# Fitting a minibinder to an SCP2 domain

How does a binder cover hydrophobic side chains that lie among positive charges? This site on an SCP2 domain-containing protein mixes leucine, valine and proline with lysine and arginine, whose long side chains offer both a greasy stem and a charged tip. A 64-residue minibinder meets it with two helices and a connecting loop.

Structures and binding effects alike are computed rather than measured, with each verdict reflecting how a prediction model rates the interface.

Target sequence: MAVNAFSDEWAVRFKDEVNKSSVYKAAAKGWKWTVGLVIEAEPDKNVPESVGVVMDLFDGEARDIHVGPASEAQSCQFVITAPYTRWKQVATKELDATKGMLQGKLKLKGDLPTIVRYTKASQELTECTTRVPVQWPDER

Starting binder: SLFDYLYNRELDQVIEEGFEAARIRAGSTDPYGAIPTDEEADALLKGLSDVIEKFDELEKKLNQ

Backbone model:
Amino acid sequence: MAVNAFSDEWAVRFKDEVNKSSVYKAAAKGWKWTVGLVIEAEPDKNVPESVGVVMDLFDGEARDIHVGPASEAQSCQFVITAPYTRWKQVATKELDATKGMLQGKLKLKGDLPTIVRYTKASQELTECTTRVPVQWPDER
Amino acid sequence: SLFDYLYNRELDQVIEEGFEAARIRAGSTDPYGAIPTDEEADALLKGLSDVIEKFDELEKKLNQ
């Protein structure tokens, strides 16, 4: 059953998918920083306000993933900011998140070489979210 | 461990070489100031994938 993209229910299911993934656990070994995703508003796409996704990712496990205000995500140790459309491209595998950060399509606050080192982990996070059926706000 | 050290060293080399290639092409002195082309970014990501696959295979052989 589909859930609204970037909703509280999506976050619960996404966290479960991440913690089920043996690929993620191996790829994210040694990762020890909080990650905030800022999904910038696009009102004409039915995203009227920016949304934050806060992820406490530690050593291959997701200890917490939740949705909140953009300001909460902005307080994380690594912060990745982009408009809703770019995040949809990442989640549907139209844009590799690491490549997006390298090319400025996603704005990174944090150490870029560290993110690049963990590109397999970010790719598996994308795989995990593809296992959560979602309704995209711009397709309603 | 020696395995982890070698793995991380190879990843570091791929990353450093990838950023260096874009920097040299662009004529930038900023370590992170050059935006890679699609080809440069794809090459960097492939280099990382290759190292990961190589060490996954090696780890399996060492644990037999």
């Amino acid at each position: 059953m589909a859930v609204n993209a970037f909703s509280d229910e999506w976050a619960v299911r996404f966290k479960d998918e991440v913690n089920k993934s043996s690929v993620y656990k191996a790829a994210a070994k040694g990762w020890k920083w909080t990650v905030g995703l800022v999904i910038e508003a696009e009102p004409d796409k039915n995203v009227p306000e920016s949304v934050g996704v806060v992820m406490d990712l530690f050593d291959g496990e997701a200890r917490d993933i939740h949705v909140g205000p953009a300001s909460e995500a902005q307080s994380c140790q690594f912060v990745i900011t982009a408009p809703y459309t770019r995040w949809k491209q990442v989640a549907t595998k139209e844009l590799d998140a690491t490549k997006g950060m390298l090319q400025g399509k996603l704005k990174l606050k944090g150490d870029l070489p560290t993110i690049v080192r963990y590109t397999k982990a970010s790719q598996e996070l994308t795989e995990c979210t593809t296992r959560v059926p979602v309704q995209w706000p711009d397709e309603r | 461990s020696l395995f982890d050290y070698l793995y991380n060293r190879e990843l570091d080399q791929v990353i450093e070489e990838g950023f260096e290639a874009a920097r040299i092409r662009a004529g930038s002195t900023d370590p992170y100031g050059a935006i890679p082309t699609d080809e440069e970014a794809d090459a960097l990501l492939k280099g990382l994938s290759d190292v990961i696959e190589k060490f996954d295979e090696l780890e399996k052989k060492l644990n037999q």

Each variant makes replacements in the parent sequence, the best binder so far, and is compared with it.

## L11D and D12E

On the binder's first helix, L11 rests against target R117 and D12 forms a salt bridge with it. Does this arginine welcome a second acid?

Result: Predicted affinity falls sharply, and no reliable pose emerges. Lost packing, a disturbed salt bridge or both could be responsible.

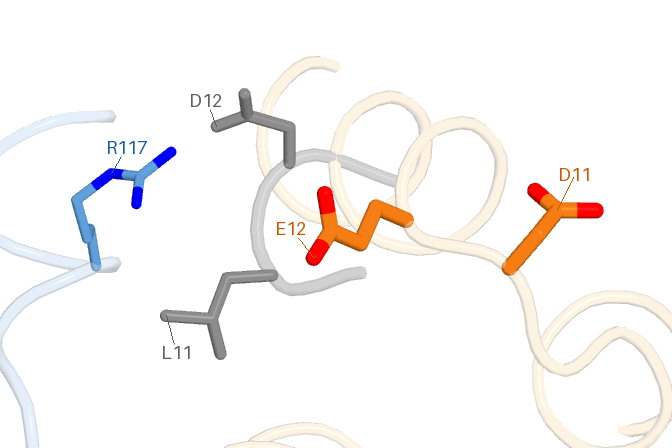
L11D and D12E overlaid on the parent's pose near target R117, with old side chains gray, new ones orange and target residues blue. The close-ups each come from a single predicted structure, whose polar contacts are dashed; the discussion ignores those that don't recur across predictions.

## P36E

Loop residue P36 touches target L102 and makes a backbone hydrogen bond to target Q103. Can glutamate take its place?

Result: The variant scores far below the parent sequence and cannot be placed with confidence. A charge probably suits the neighboring leucine poorly.

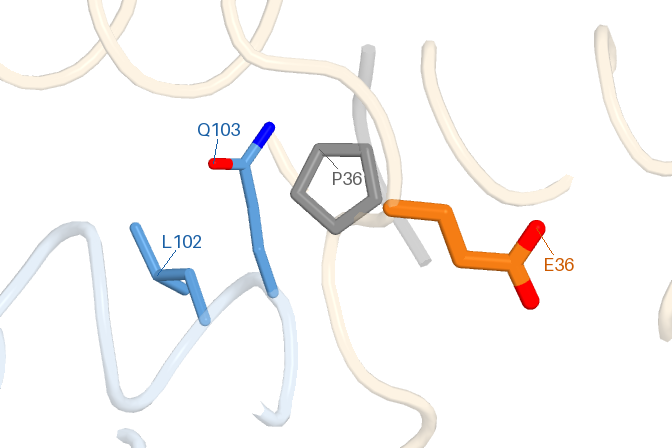
P36E overlaid on the parent's pose, beside target L102 and Q103.

## L48I

On the second helix, L48 lies against target V116 and T119. Does moving its branch point matter?

Result: Predicted affinity rises, and L48I enters the parent sequence. Isoleucine touches the same residues, so the contacts do not explain the gain.

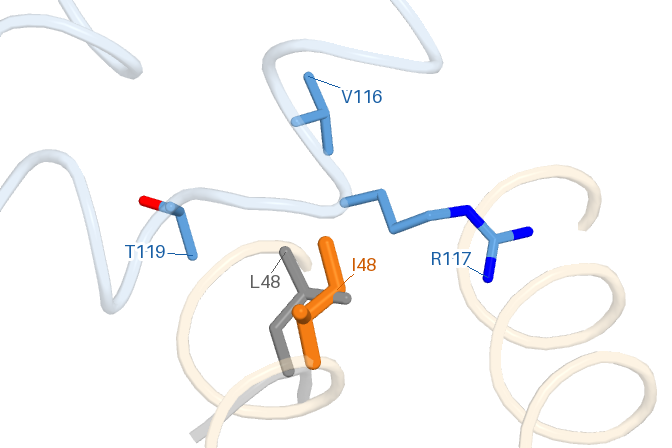
L48I with target V116, R117 and T119.

## N8F

N8, on the first helix, hydrogen-bonds to target R117. What happens with an aromatic ring here?

Result: The replacement is computed to be unfavorable. F8 packs against target R117 and Y118, and binder D4 gains a salt bridge to target K29. Losses elsewhere may outweigh this, including P36's hydrogen bond and binder D38's salt bridge to target K99.

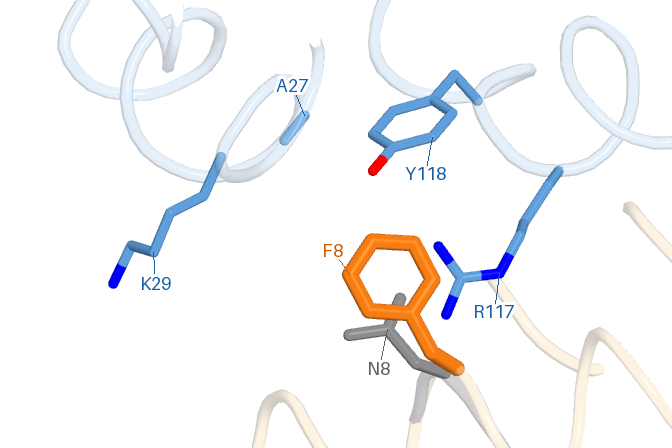
N8F with target A27, K29, R117 and Y118, the old binder overlaid on the new pose.

## F19K

F19, on the first helix, covers target L102, L112 and P113. Can lysine's long chain do that job?

Result: Predicted affinity decreases steeply. K19 only grazes target L112, the pose shifts, and D12's salt bridge disappears. This hydrophobic patch probably needs a nonpolar partner.

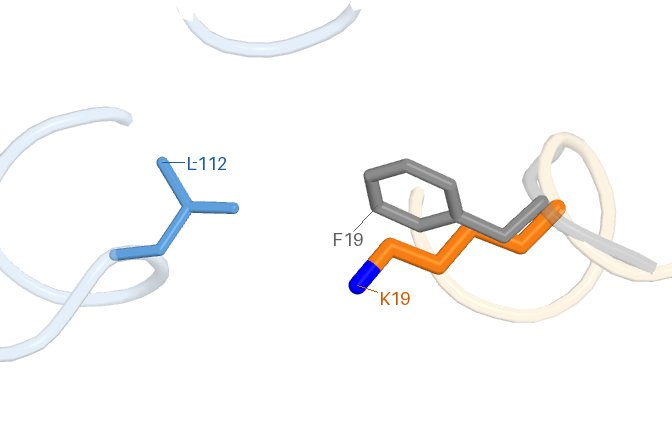
F19K with target L112, the old binder overlaid on the new pose.

## D12E

Binder D12 pairs with target R117. Is the same charge on a longer side chain equivalent?

Result: The variant scores below the parent sequence. E12 holds no lasting target contact, suggesting that the salt bridge depends on reach as well as charge.

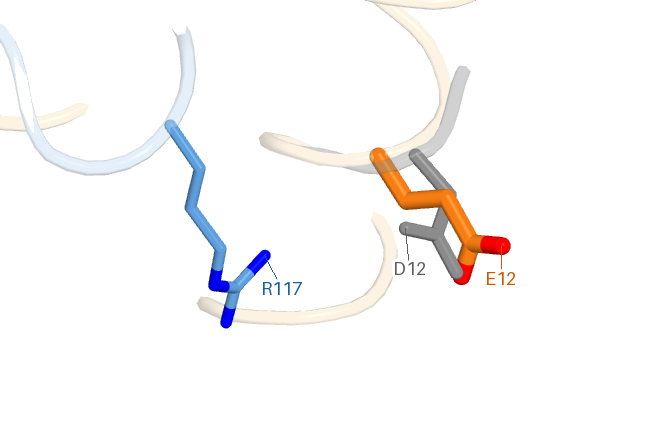
D12E with target R117.

## N8F and P36F

Binder N8 hydrogen-bonds to target R117, while P36 meets target L102 and Q103. What if both become phenylalanine?

Result: Predicted affinity increases, and both replacements are carried forward. F8 again meets target R117 and Y118, and D4 pairs with target K29. F36 keeps proline's contacts and adds a backbone-to-backbone hydrogen bond with target L102, plausibly using the amide hydrogen that proline lacks. Since N8F alone is unfavorable, the gain points to P36F, by itself or in cooperation with F8.

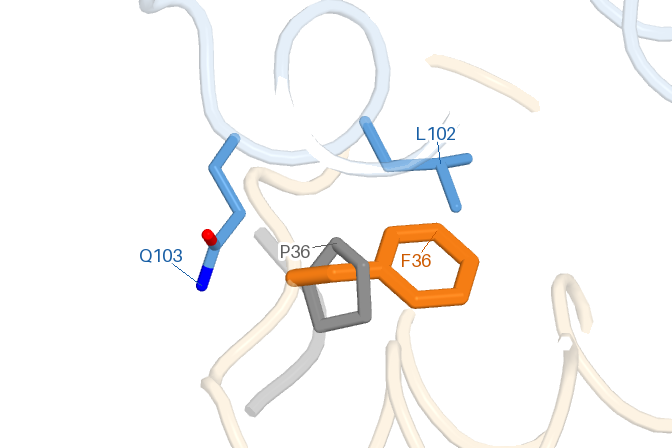
P36F with target L102 and Q103.

## D12K, F36H and I48V

Binder D12 pairs with target R117, F36 holds target L102 and Q103, and I48 touches target T119. Can the interface take a reversed charge, a polar ring and a shorter side chain?

Result: The combination is computed to be strongly unfavorable, with no dependable pose. Repulsion between K12 and target R117 is plausible, but no replacement is isolated.

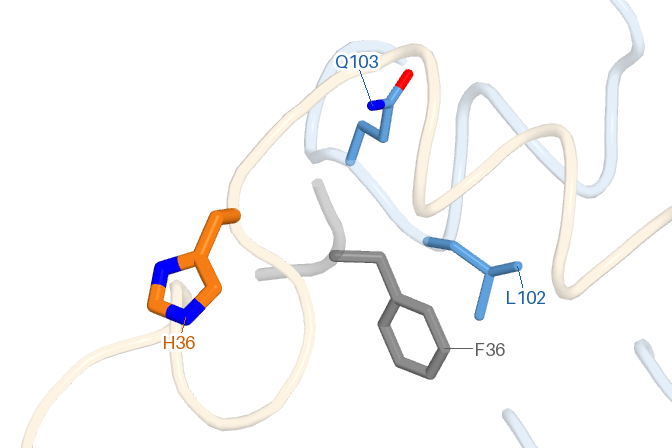
F36H overlaid on the parent's pose, beside target L102 and Q103.

## D4Y, F19L and Y32D

Binder D4 pairs with target K29, F19 now covers target L102, L112 and V116, and loop residue Y32 touches target P113. What does changing all three do?

Result: Predicted affinity is about unchanged, and the parent sequence stays. Y4 leans on target K29 and L19 on target P113, while D32 has no steady partner. Gains and losses may cancel.

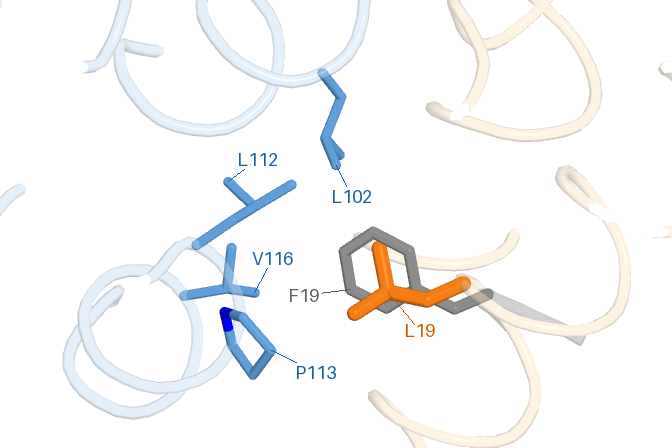
F19L with target L102, L112, P113 and V116.

## I15M and F36S

I15, on the first helix, contacts target V116 and R117, while F36 engages target L102 and Q103. How do flexible methionine and small serine fare?

Result: The variant scores far below the parent sequence. M15 reaches target P113 and V116, but S36 makes no stable contact, and binder I35 leaves target Q103. A loosened loop is the likely cause, though methionine may contribute.

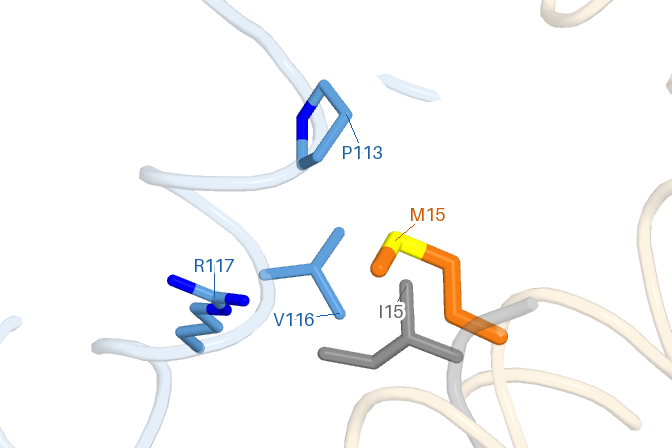
I15M with target P113, V116 and R117.

## D38L

D38, on the second helix, makes a salt bridge to target K99 and a hydrogen bond to target Q103. Can hydrophobic packing substitute?

Result: Predicted affinity falls. L38 rests against target Q103, which apparently does not repay the lost polar bonds.

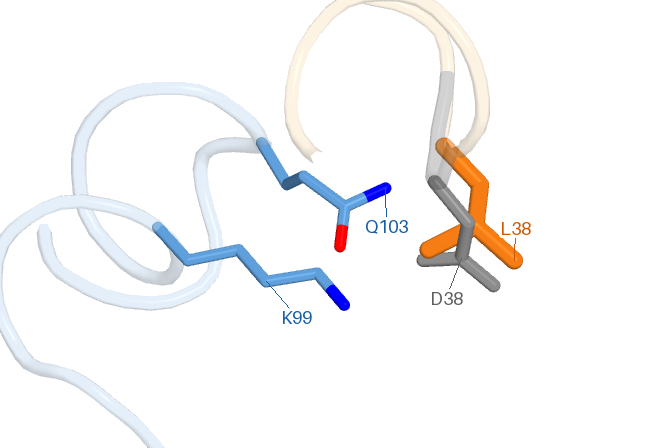
D38L with target K99 and Q103.

## F36N

Binder F36 packs against target L102 and makes backbone hydrogen bonds to it and to target Q103. Can asparagine maintain that arrangement?

Result: Predicted affinity decreases greatly. N36 has no persistent contact, and binder F19 and I35 also lose packing. The ring probably holds the backbone where it can bond.

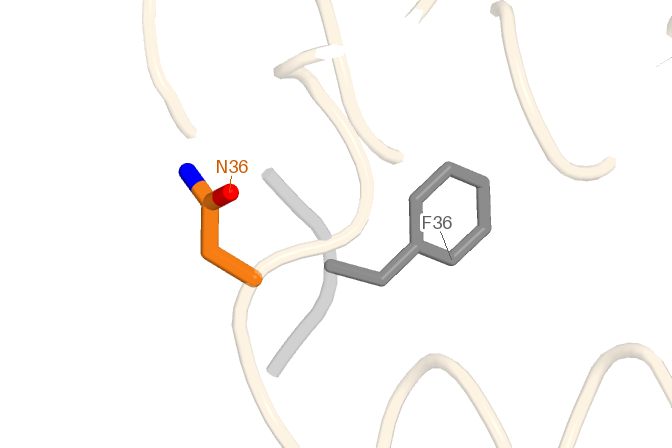
F36N, the old binder overlaid on the new pose, with no target residue near enough to draw.

## F19L, I35F and I52V

Binder F19 covers target L102, L112 and V116, I35 touches target Q103, and second-helix I52 touches target K120. What if the loop gains bulk while the helices lose some?

Result: The set is computed to be unfavorable. L19 meets only target P113, F35 adds target G104, and V52 retains target K120. F19L also occurs in the neutral variant above, so it cannot simply take the blame.

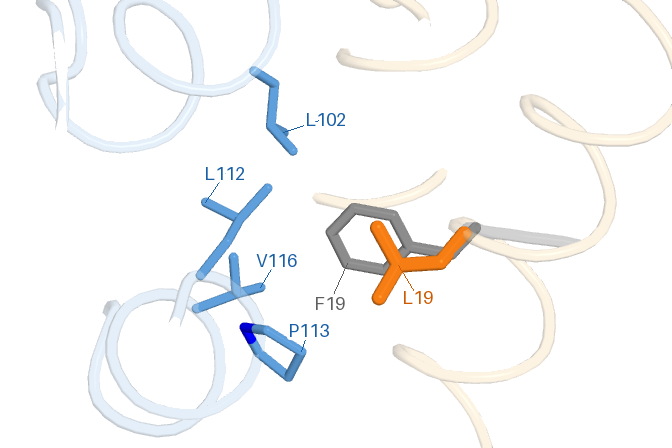
F19L beside target L102, L112, P113 and V116.

## F8D and A41L

Binder F8 lies against target R117 and Y118, and second-helix A41 against target K99. Do an acid and a larger hydrophobe suit these spots?

Result: Predicted affinity falls steeply, leaving no trustworthy pose. Lost aromatic packing or crowding at position 41 could explain it.

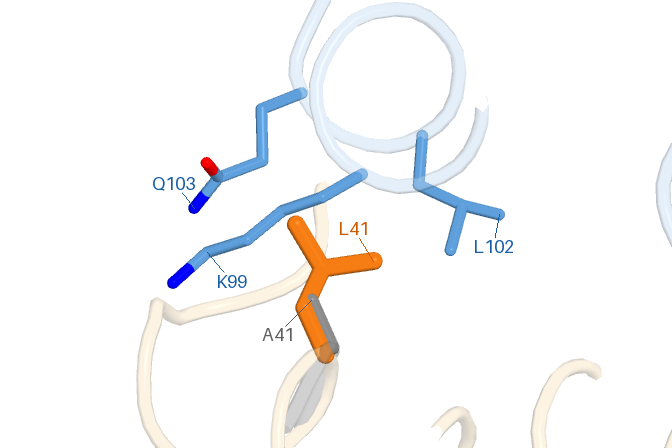
A41L overlaid on the parent's pose, near target K99, L102 and Q103.

## D4E and F36Y

Binder D4 pairs with target K29, and F36 engages target L102 and Q103. How much do an added methylene and a hydroxyl matter?

Result: The variant scores far below the parent sequence. Both new residues preserve the old contacts, and E4 adds packing against target K29, but binder F19 loses target L102 and V116. The hydroxyl might disturb that cluster, although the contacts explain neither the size of the drop nor which replacement causes it.

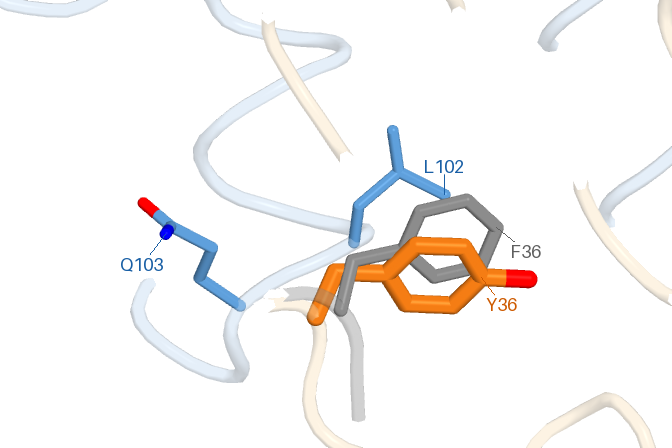
F36Y with target L102 and Q103.

## D30E, I48L and I52Y

Loop residue D30 has no steady target partner, I48 touches target T119, and I52 touches target K120. What comes of a longer acid, a return to leucine and a tyrosine?

Result: Predicted affinity rises, and all three replacements are kept. E30 remains free, and L48 still meets target T119. Y52 packs against target K120 and hydrogen-bonds to its backbone, a plausible source of the gain, though no variant isolates it.

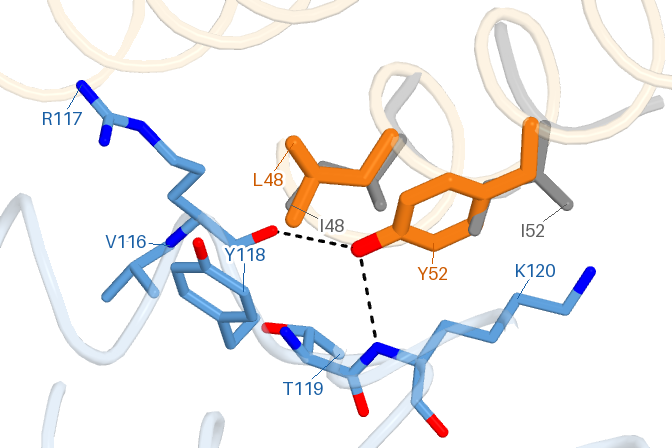
I52Y and I48L with target V116, R117, Y118, T119 and K120.

## What this target wants

The best design carries N8F, D30E, P36F and I52Y, with position 48 back at leucine. It scores far above the start, and its interface is predicted with confidence.

Final binder: SLFDYLYFRELDQVIEEGFEAARIRAGSTEPYGAIFTDEEADALLKGLSDVYEKFDELEKKLNQ

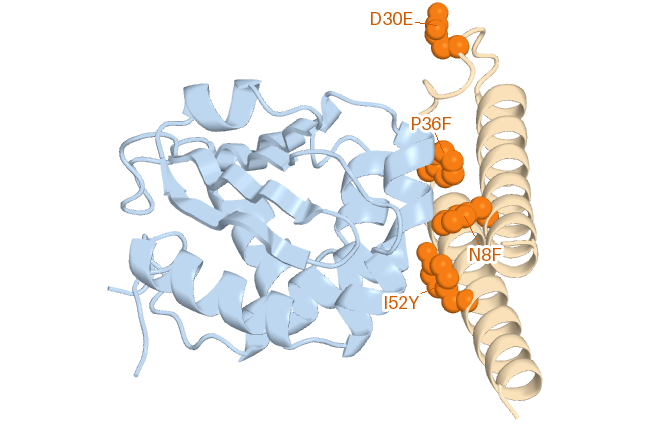
The final complex, with the target pale blue, the binder pale orange and side chains that differ from the start as orange spheres.

The predictions favor a nonpolar center, with binder I15, F19 and F36 covering target L102, L112, P113 and V116. Position 36 does best with phenylalanine, which combines packing with backbone hydrogen bonds. Every variant with a more polar residue there fares much worse, though only glutamate and asparagine are tested alone. Position 19 tolerates leucine in one combination, but lysine is strongly disfavored.

Around that center, the predictions favor aspartates at binder positions 12 and 38, facing target R117 and K99. Lengthening the first or making the second hydrophobic lowers predicted affinity. Aromatic F8 and Y52 lie along target R117 and K120, but their support comes only from combinations.

The modelled pattern to avoid is charge against the hydrophobic patch, or a well-placed salt bridge traded for modest packing.